# Editing a minibinder against a CinA C-terminal domain-containing protein

Our target is a CinA C-terminal domain-containing protein from leotiomyceta.

Target sequence: MSTQPDHDFPPAELRPILHQISTLLKSRNETVSIAETAAGGLISSSILSTPGASSIYKGGLTLYTLPSRIAFAGWSQETISNYKGPTTEIVTGLARHVRKDLESTYTIAESGTAGPTGGATPNRKPGDVIKGEARL

Starting minibinder: GGIYVAFTVRSNTLVLPDNRLTVNSLAKAWKVFIDIINSAEELERAERRGDREAERRARERLLANARAVMAEP

Backbone model:
Amino acid sequence: MSTQPDHDFPPAELRPILHQISTLLKSRNETVSIAETAAGGLISSSILSTPGASSIYKGGLTLYTLPSRIAFAGWSQETISNYKGPTTEIVTGLARHVRKDLESTYTIAESGTAGPTGGATPNRKPGDVIKGEARL
Amino acid sequence: GGIYVAFTVRSNTLVLPDNRLTVNSLAKAWKVFIDIINSAEELERAERRGDREAERRARERLLANARAVMAEP
């Protein structure tokens, strides 16, 4: 009978990558924050699973619902009236808002739809999204 | 629809679209994040020494790498 604890999270394929990220951020004394919608907290949980994450993780928000974005992400009624689902404008806005509020070096934001309908809902403009946001 | 992941450093944002949230898509996004961290350091070092050509190259390299990642299935 084994007494060693087993870790079911994060997925084993991600562990070396997350370790590399944690090592890089620690060595540079830099921090990251997270804004999630469909991911539901998985991105934050993945980073927090690394040893010493408290030194690099500035916090995160789960912002799936429109009311949560009003309460925590600076959304207004005007933002809601123009909302058409996840877009580059939406995810960029979430990233900028959270980075400003938490004052992290980097912010990762994710925006998408949850559930099994991913392939059934056409993405009308994926190429336009990439082109517009590759201007670092 | 799709999923979008944005990475913001200072006021600059790079957005990578994805088809769905999976272990594979997160791995790709994390690898891009590593490239962003390294490129941000290269840019900062170039800025500190006043090397405007190195600044331009660091910016262009990040954009080229991000485009290559996004072009692969």

Every structure and binding effect we discuss is computed, and none is measured.

## V15S

Here's the takeaway for V15S, in the binder's second strand: predicted binding deteriorates. Valine rests against the target's T88 and V91, whereas serine only grazes target R124, with the binder docked differently. Losing a nonpolar contact may unsettle the strand. The starting design remains our reference, meaning the best design so far.

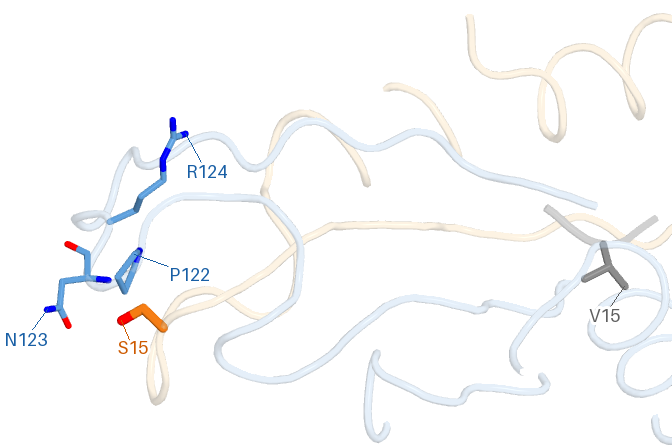
V15S near target P122, N123 and R124, with the old binder overlaid on the new pose, the old side chain gray, the new one orange and target residues blue. Here and below, any dashes link polar atoms that lie close in one sampled model; the description keeps to bonds found in a majority of the models.

## K31I

K31I, in the binder's first helix, weakens predicted binding to the target. Both side chains lie against target I17, so the greasier isoleucine finds no new partner. The binder shifts, but the contacts don't explain the loss. We keep lysine.

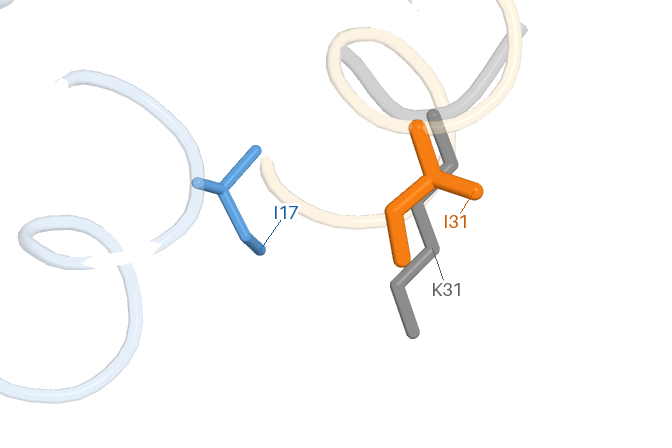
K31I beside target I17.

## W30F

W30F in the binder's first helix is expected to raise affinity greatly. Tryptophan sits among the target's I17, L18, I21, I43, I47 and I108. Phenylalanine gives up I17, keeps the rest and adds target L14 and S46, while binder A27 reaches target E13. The smaller ring probably seats better in this hydrophobic pocket. This candidate becomes the reference.

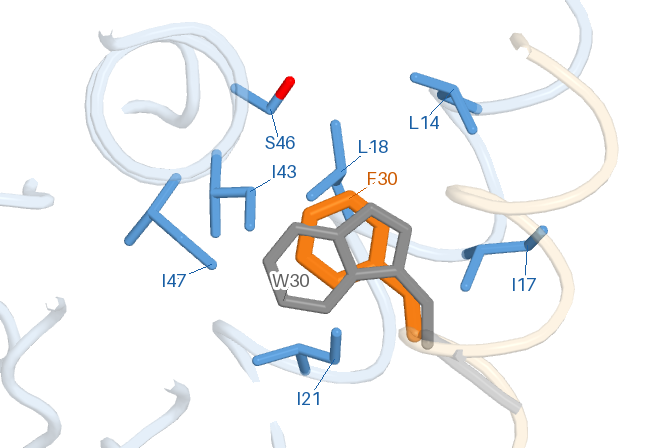
W30F among target L14, I17, L18, I21, I43, S46 and I47.

## F30L

The takeaway for F30L, at the same position: modelled binding deteriorates. Leucine retains only target I21, and binder A27 lets go of target E13. Taking these variants together, we can infer that tryptophan is too bulky for the pocket and leucine too small. Phenylalanine stays.

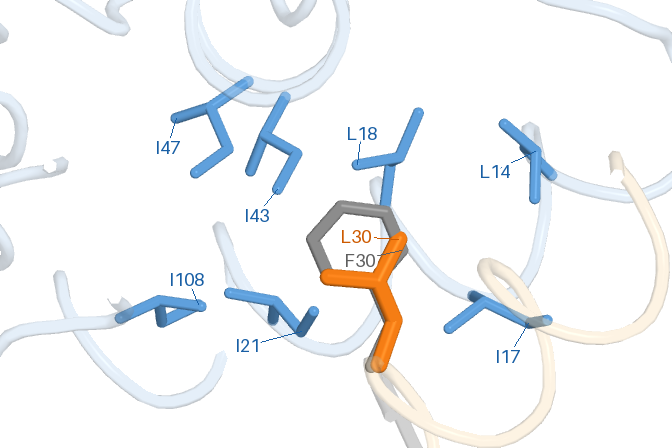
F30L with target residues including L18, I21, I43 and I108.

## I36F

I36F, further along that helix, strengthens predicted binding. Isoleucine hardly reaches target Y106, but phenylalanine settles against it, plausibly because aromatic rings offer each other a broad surface. The binder shifts: its G2 forms a backbone hydrogen bond with target T113, its V9 meets target T105, and its N24 hydrogen-bonds to target E13, although its V15 leaves target V91. We carry this edit forward.

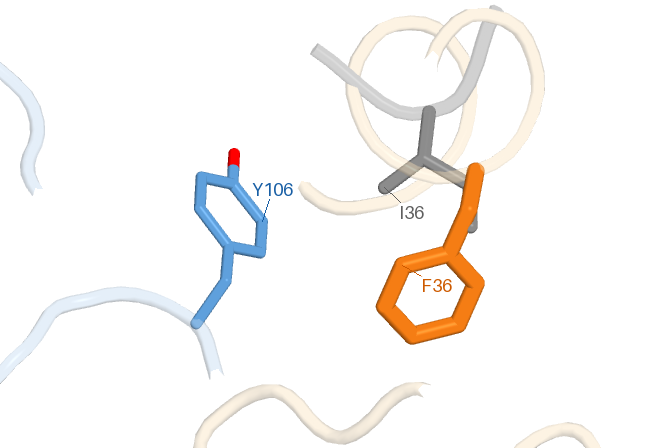
I36F beside target Y106.

## V15K

V15K in the binder's second strand is expected to lower affinity sharply. Valine's contact with target T88 gives way to a lysine contact with target I130, and binder L26 gains target I43. As with serine, a polar residue seems a poor substitute for compact, nonpolar valine. The reference stands.

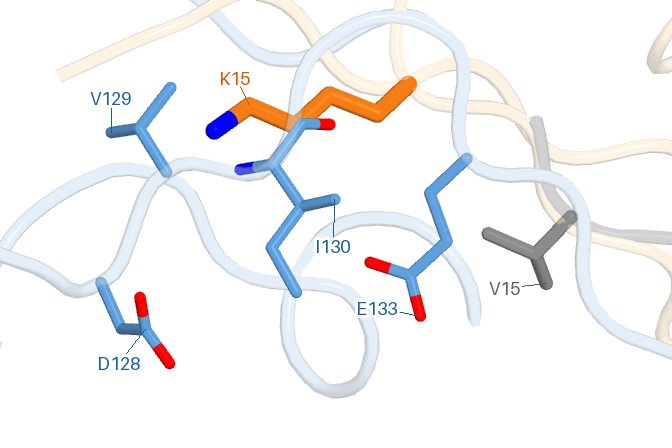
V15K near target D128, V129, I130 and E133, with the old binder overlaid on the new pose.

## S11D

For S11D, in the loop between the binder's strands, the message is that predicted binding holds about steady. Serine skims target G132 and E133, and aspartate adds only a glancing approach to target R96, apparently too loose for the opposite charges to help. We keep serine.

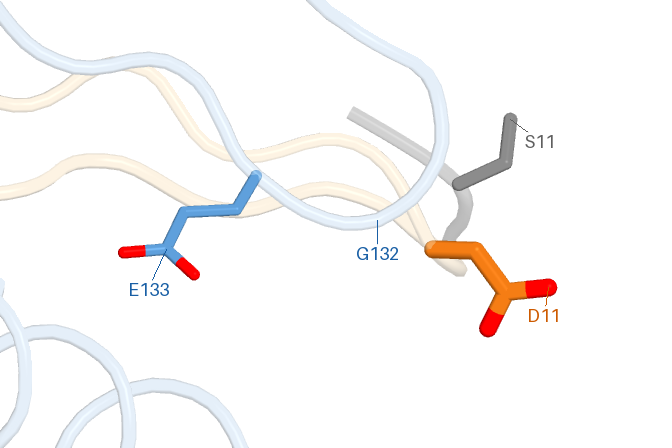
S11D near target G132 and E133.

## A6H

A6H, in the binder's first strand, greatly weakens modelled binding. Like alanine, histidine touches target V91 and shares a backbone hydrogen bond with target A109. It even adds target A95 and a hydrogen bond to target T92. But look at the cost: binder T13, V15 and N24 lose target T92, T88 and E13, respectively. The ring may crowd out the neighboring strand, and alanine stays.

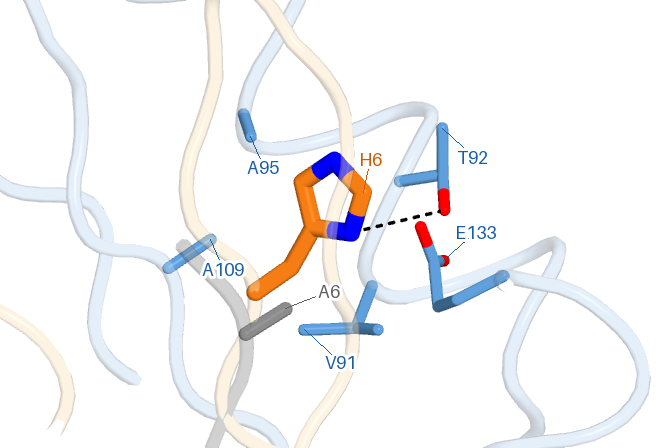
A6H with target V91, T92, A95 and A109.

## L16Y

L16Y in the binder's second strand is expected to lower affinity substantially. Neither side chain holds a lasting target contact, so the effect may be indirect. Binder V15 and L26 gain contacts, while binder I3 loses target E110, and binder N24 and A27 lose target E13. We keep leucine.

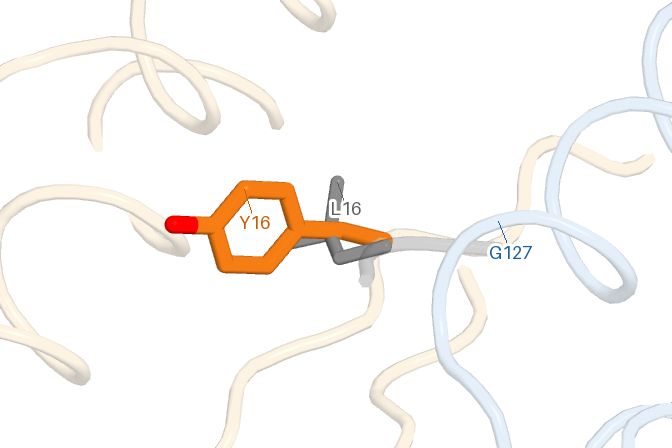
L16Y near target G127.

## T13Q

Here's the takeaway for T13Q, on the same strand: predicted binding deteriorates badly. Threonine lies against target T92 and hydrogen-bonds to target R96. Glutamine finds no stable partner, and the binder sits differently. Threonine's short, branched shape probably suits both the strand and this spacing, and it stays.

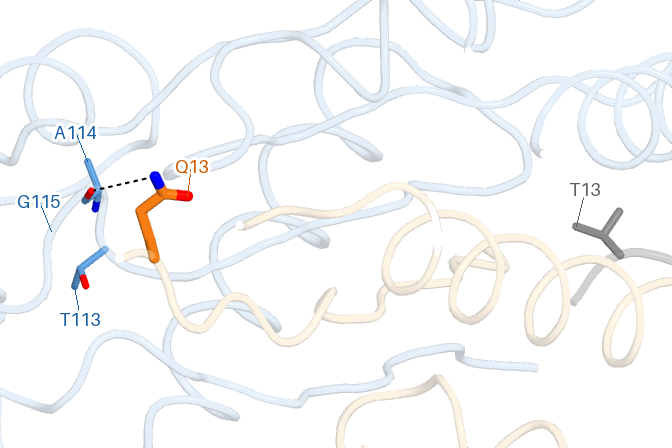
T13Q near target T113, A114 and G115, with the old binder overlaid on the new pose.

## F33Y

F33Y, in the first helix, weakens computed binding. Either ring nestles among target I21, V32, Y106 and I108, so tyrosine may be paying to bury its hydroxyl in nonpolar surroundings. Elsewhere, binder G2 loses its backbone bond, and binder T8 trades target A95 and R99 for R96. The reference is unchanged.

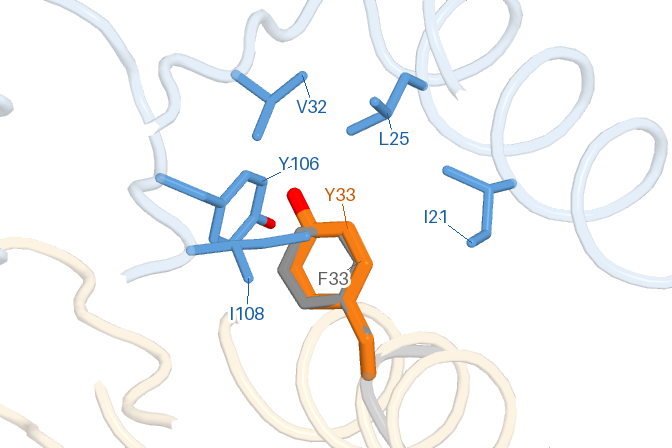
F33Y among target I21, L25, V32, Y106 and I108.

## I34F

I34F, next door in the binder, is expected to lower affinity steeply. Isoleucine touches target Q20 and I21, and phenylalanine adds I17 and L24. Yet the binder shifts, and its I3, T8 and V9 lose packing against target G112, T107 and T105. Extra bulk on the helix seems to come at the strand's expense, so we keep isoleucine.

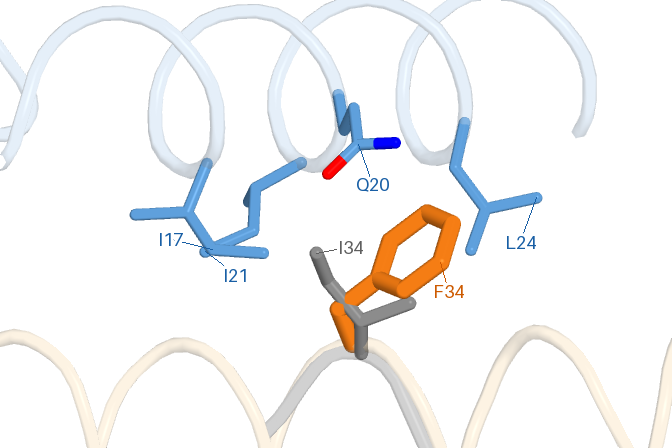
I34F with target I17, Q20, I21 and L24.

## L16M

The verdict on L16M, back in the second strand: predicted binding deteriorates. Methionine brushes target G127, where leucine has no steady partner, but binder G2 and N24 lose their hydrogen bonds to the target. Again the cost looks indirect, and leucine stays.

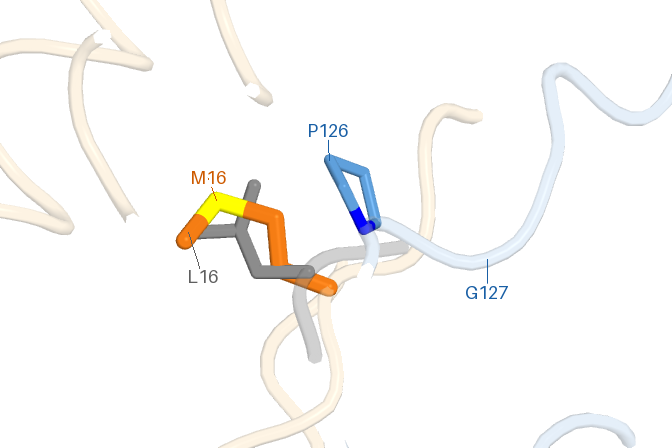
L16M near target P126 and G127.

## A6Y

A6Y, in the first strand, weakens predicted binding. Tyrosine preserves alanine's contacts and adds packing against target T88 and A109, but binder Y4 comes away from target P86, T87 and T88. Like histidine, it appears to win contacts by displacing a neighbor. We keep alanine.

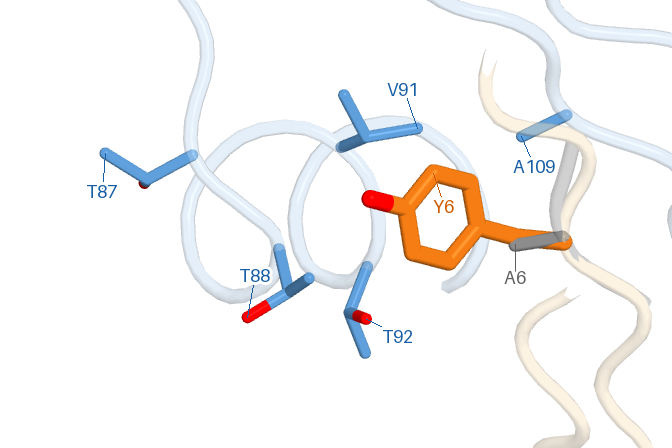
A6Y with target T87, T88, V91, T92 and A109.

## D18F

D18F in the binder's second strand is expected to raise affinity. Aspartate has no lasting contact, and phenylalanine only grazes target R124, which hardly explains the gain. The benefit may lie elsewhere: binder V15 and L26 regain target V91 and L14, although binder N24 loses its hydrogen bond to target E13. This candidate becomes the reference.

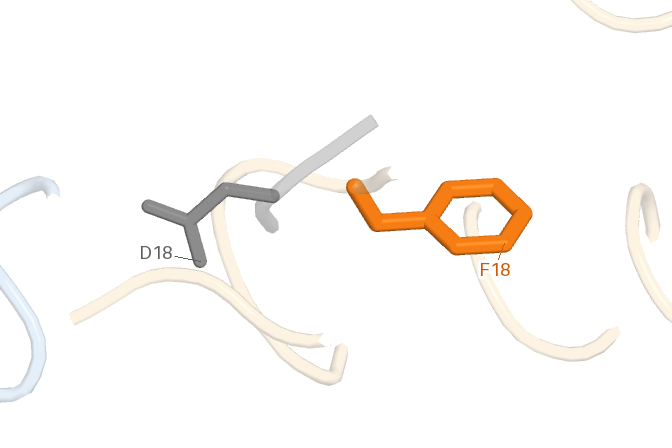
D18F, with no target residue close enough to be drawn.

## I3L

The takeaway for I3L, in the first strand: modelled binding holds roughly steady. Both residues touch target G112. Leucine adds target E110 but lacks the backbone hydrogen bond to target R124, perhaps an even trade. Isoleucine stays.

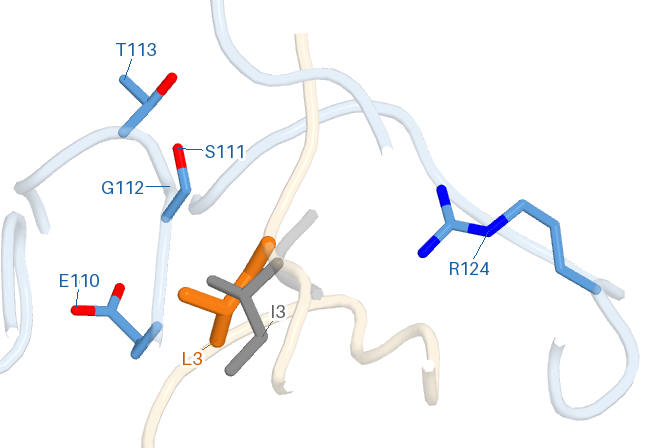
I3L with target E110, G112 and R124.

## L16I

L16I, in the second strand, leaves predicted binding essentially unchanged. In this reference leucine skims target V129. Isoleucine rests on target P126 instead, and binder F30 picks up target I47. Recalling tyrosine and methionine, we might infer a preference for branched aliphatic side chains here. We retain leucine.

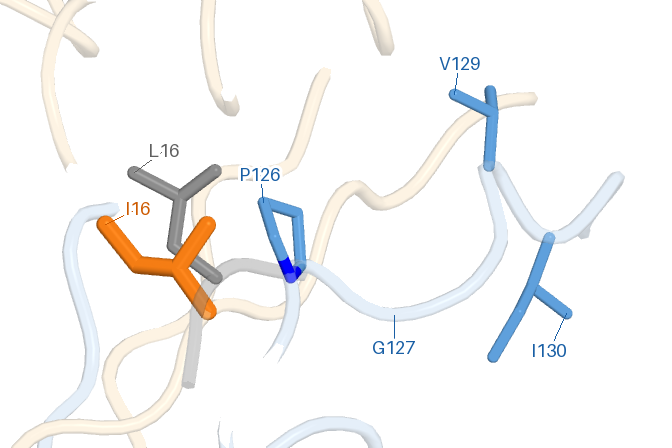
L16I near target P126, G127, V129 and I130.

## E41Y

E41Y in the binder's first helix is expected to leave affinity about where it is. Glutamate forms a salt bridge with target R28 in the starting design, but in this reference it only brushes R28, as does tyrosine, so there is probably little to lose. A new hydrogen bond from binder N19 to target R124 brings no clear benefit. The reference stands.

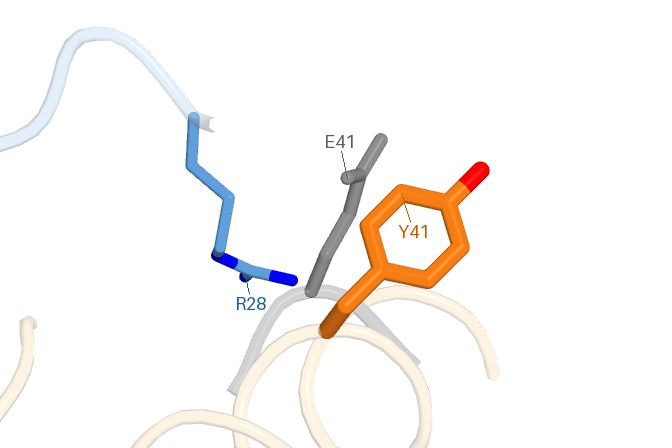
E41Y beside target R28.

## W30F, I36F and D18F together

Our best design carries W30F, I36F and D18F. Its predicted binding is far better than the starting design's, and its interface is modelled with confidence.

Final sequence: GGIYVAFTVRSNTLVLPFNRLTVNSLAKAFKVFIDFINSAEELERAERRGDREAERRARERLLANARAVMAEP

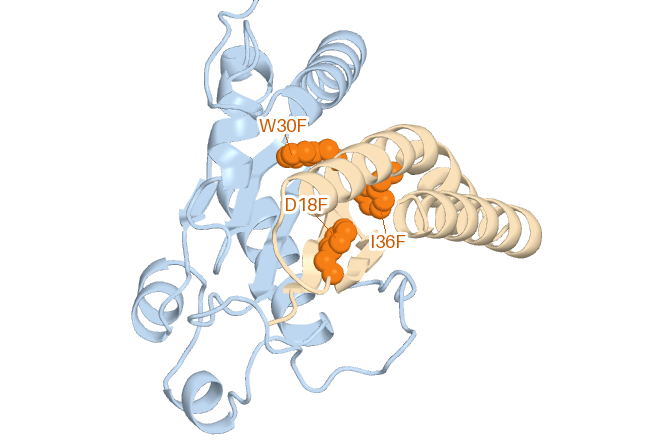
The whole final complex, with the target pale blue, the binder pale orange and side chains that differ from the start as orange spheres.

So what does this target want? The predictions favor a binder strand whose Y4, A6 and T8 pair backbone to backbone with target S111, A109 and T107. Position 6 does best with little alanine. On the binder's second strand, they favor threonine at 13 against target T92, valine at 15 against target T88 and V91, leucine or isoleucine at 16, and phenylalanine over aspartate at 18.

On the binder's first helix, they favor nonpolar side chains that fit: phenylalanine at 30 in the pocket around target L18, I21 and I43, phenylalanine at 33 and 36 against target Y106, and isoleucine at 34. Lysine does better than isoleucine at 31, while positions 3, 11 and 41 tolerate the edits tried.

They disfavor rings at binder positions 6, 16 and 34, polar residues at 15, glutamine at 13, a hydroxyl at 33, and a larger or smaller side chain at 30. Whenever a side chain gains contacts, check what the rest of the binder gives up.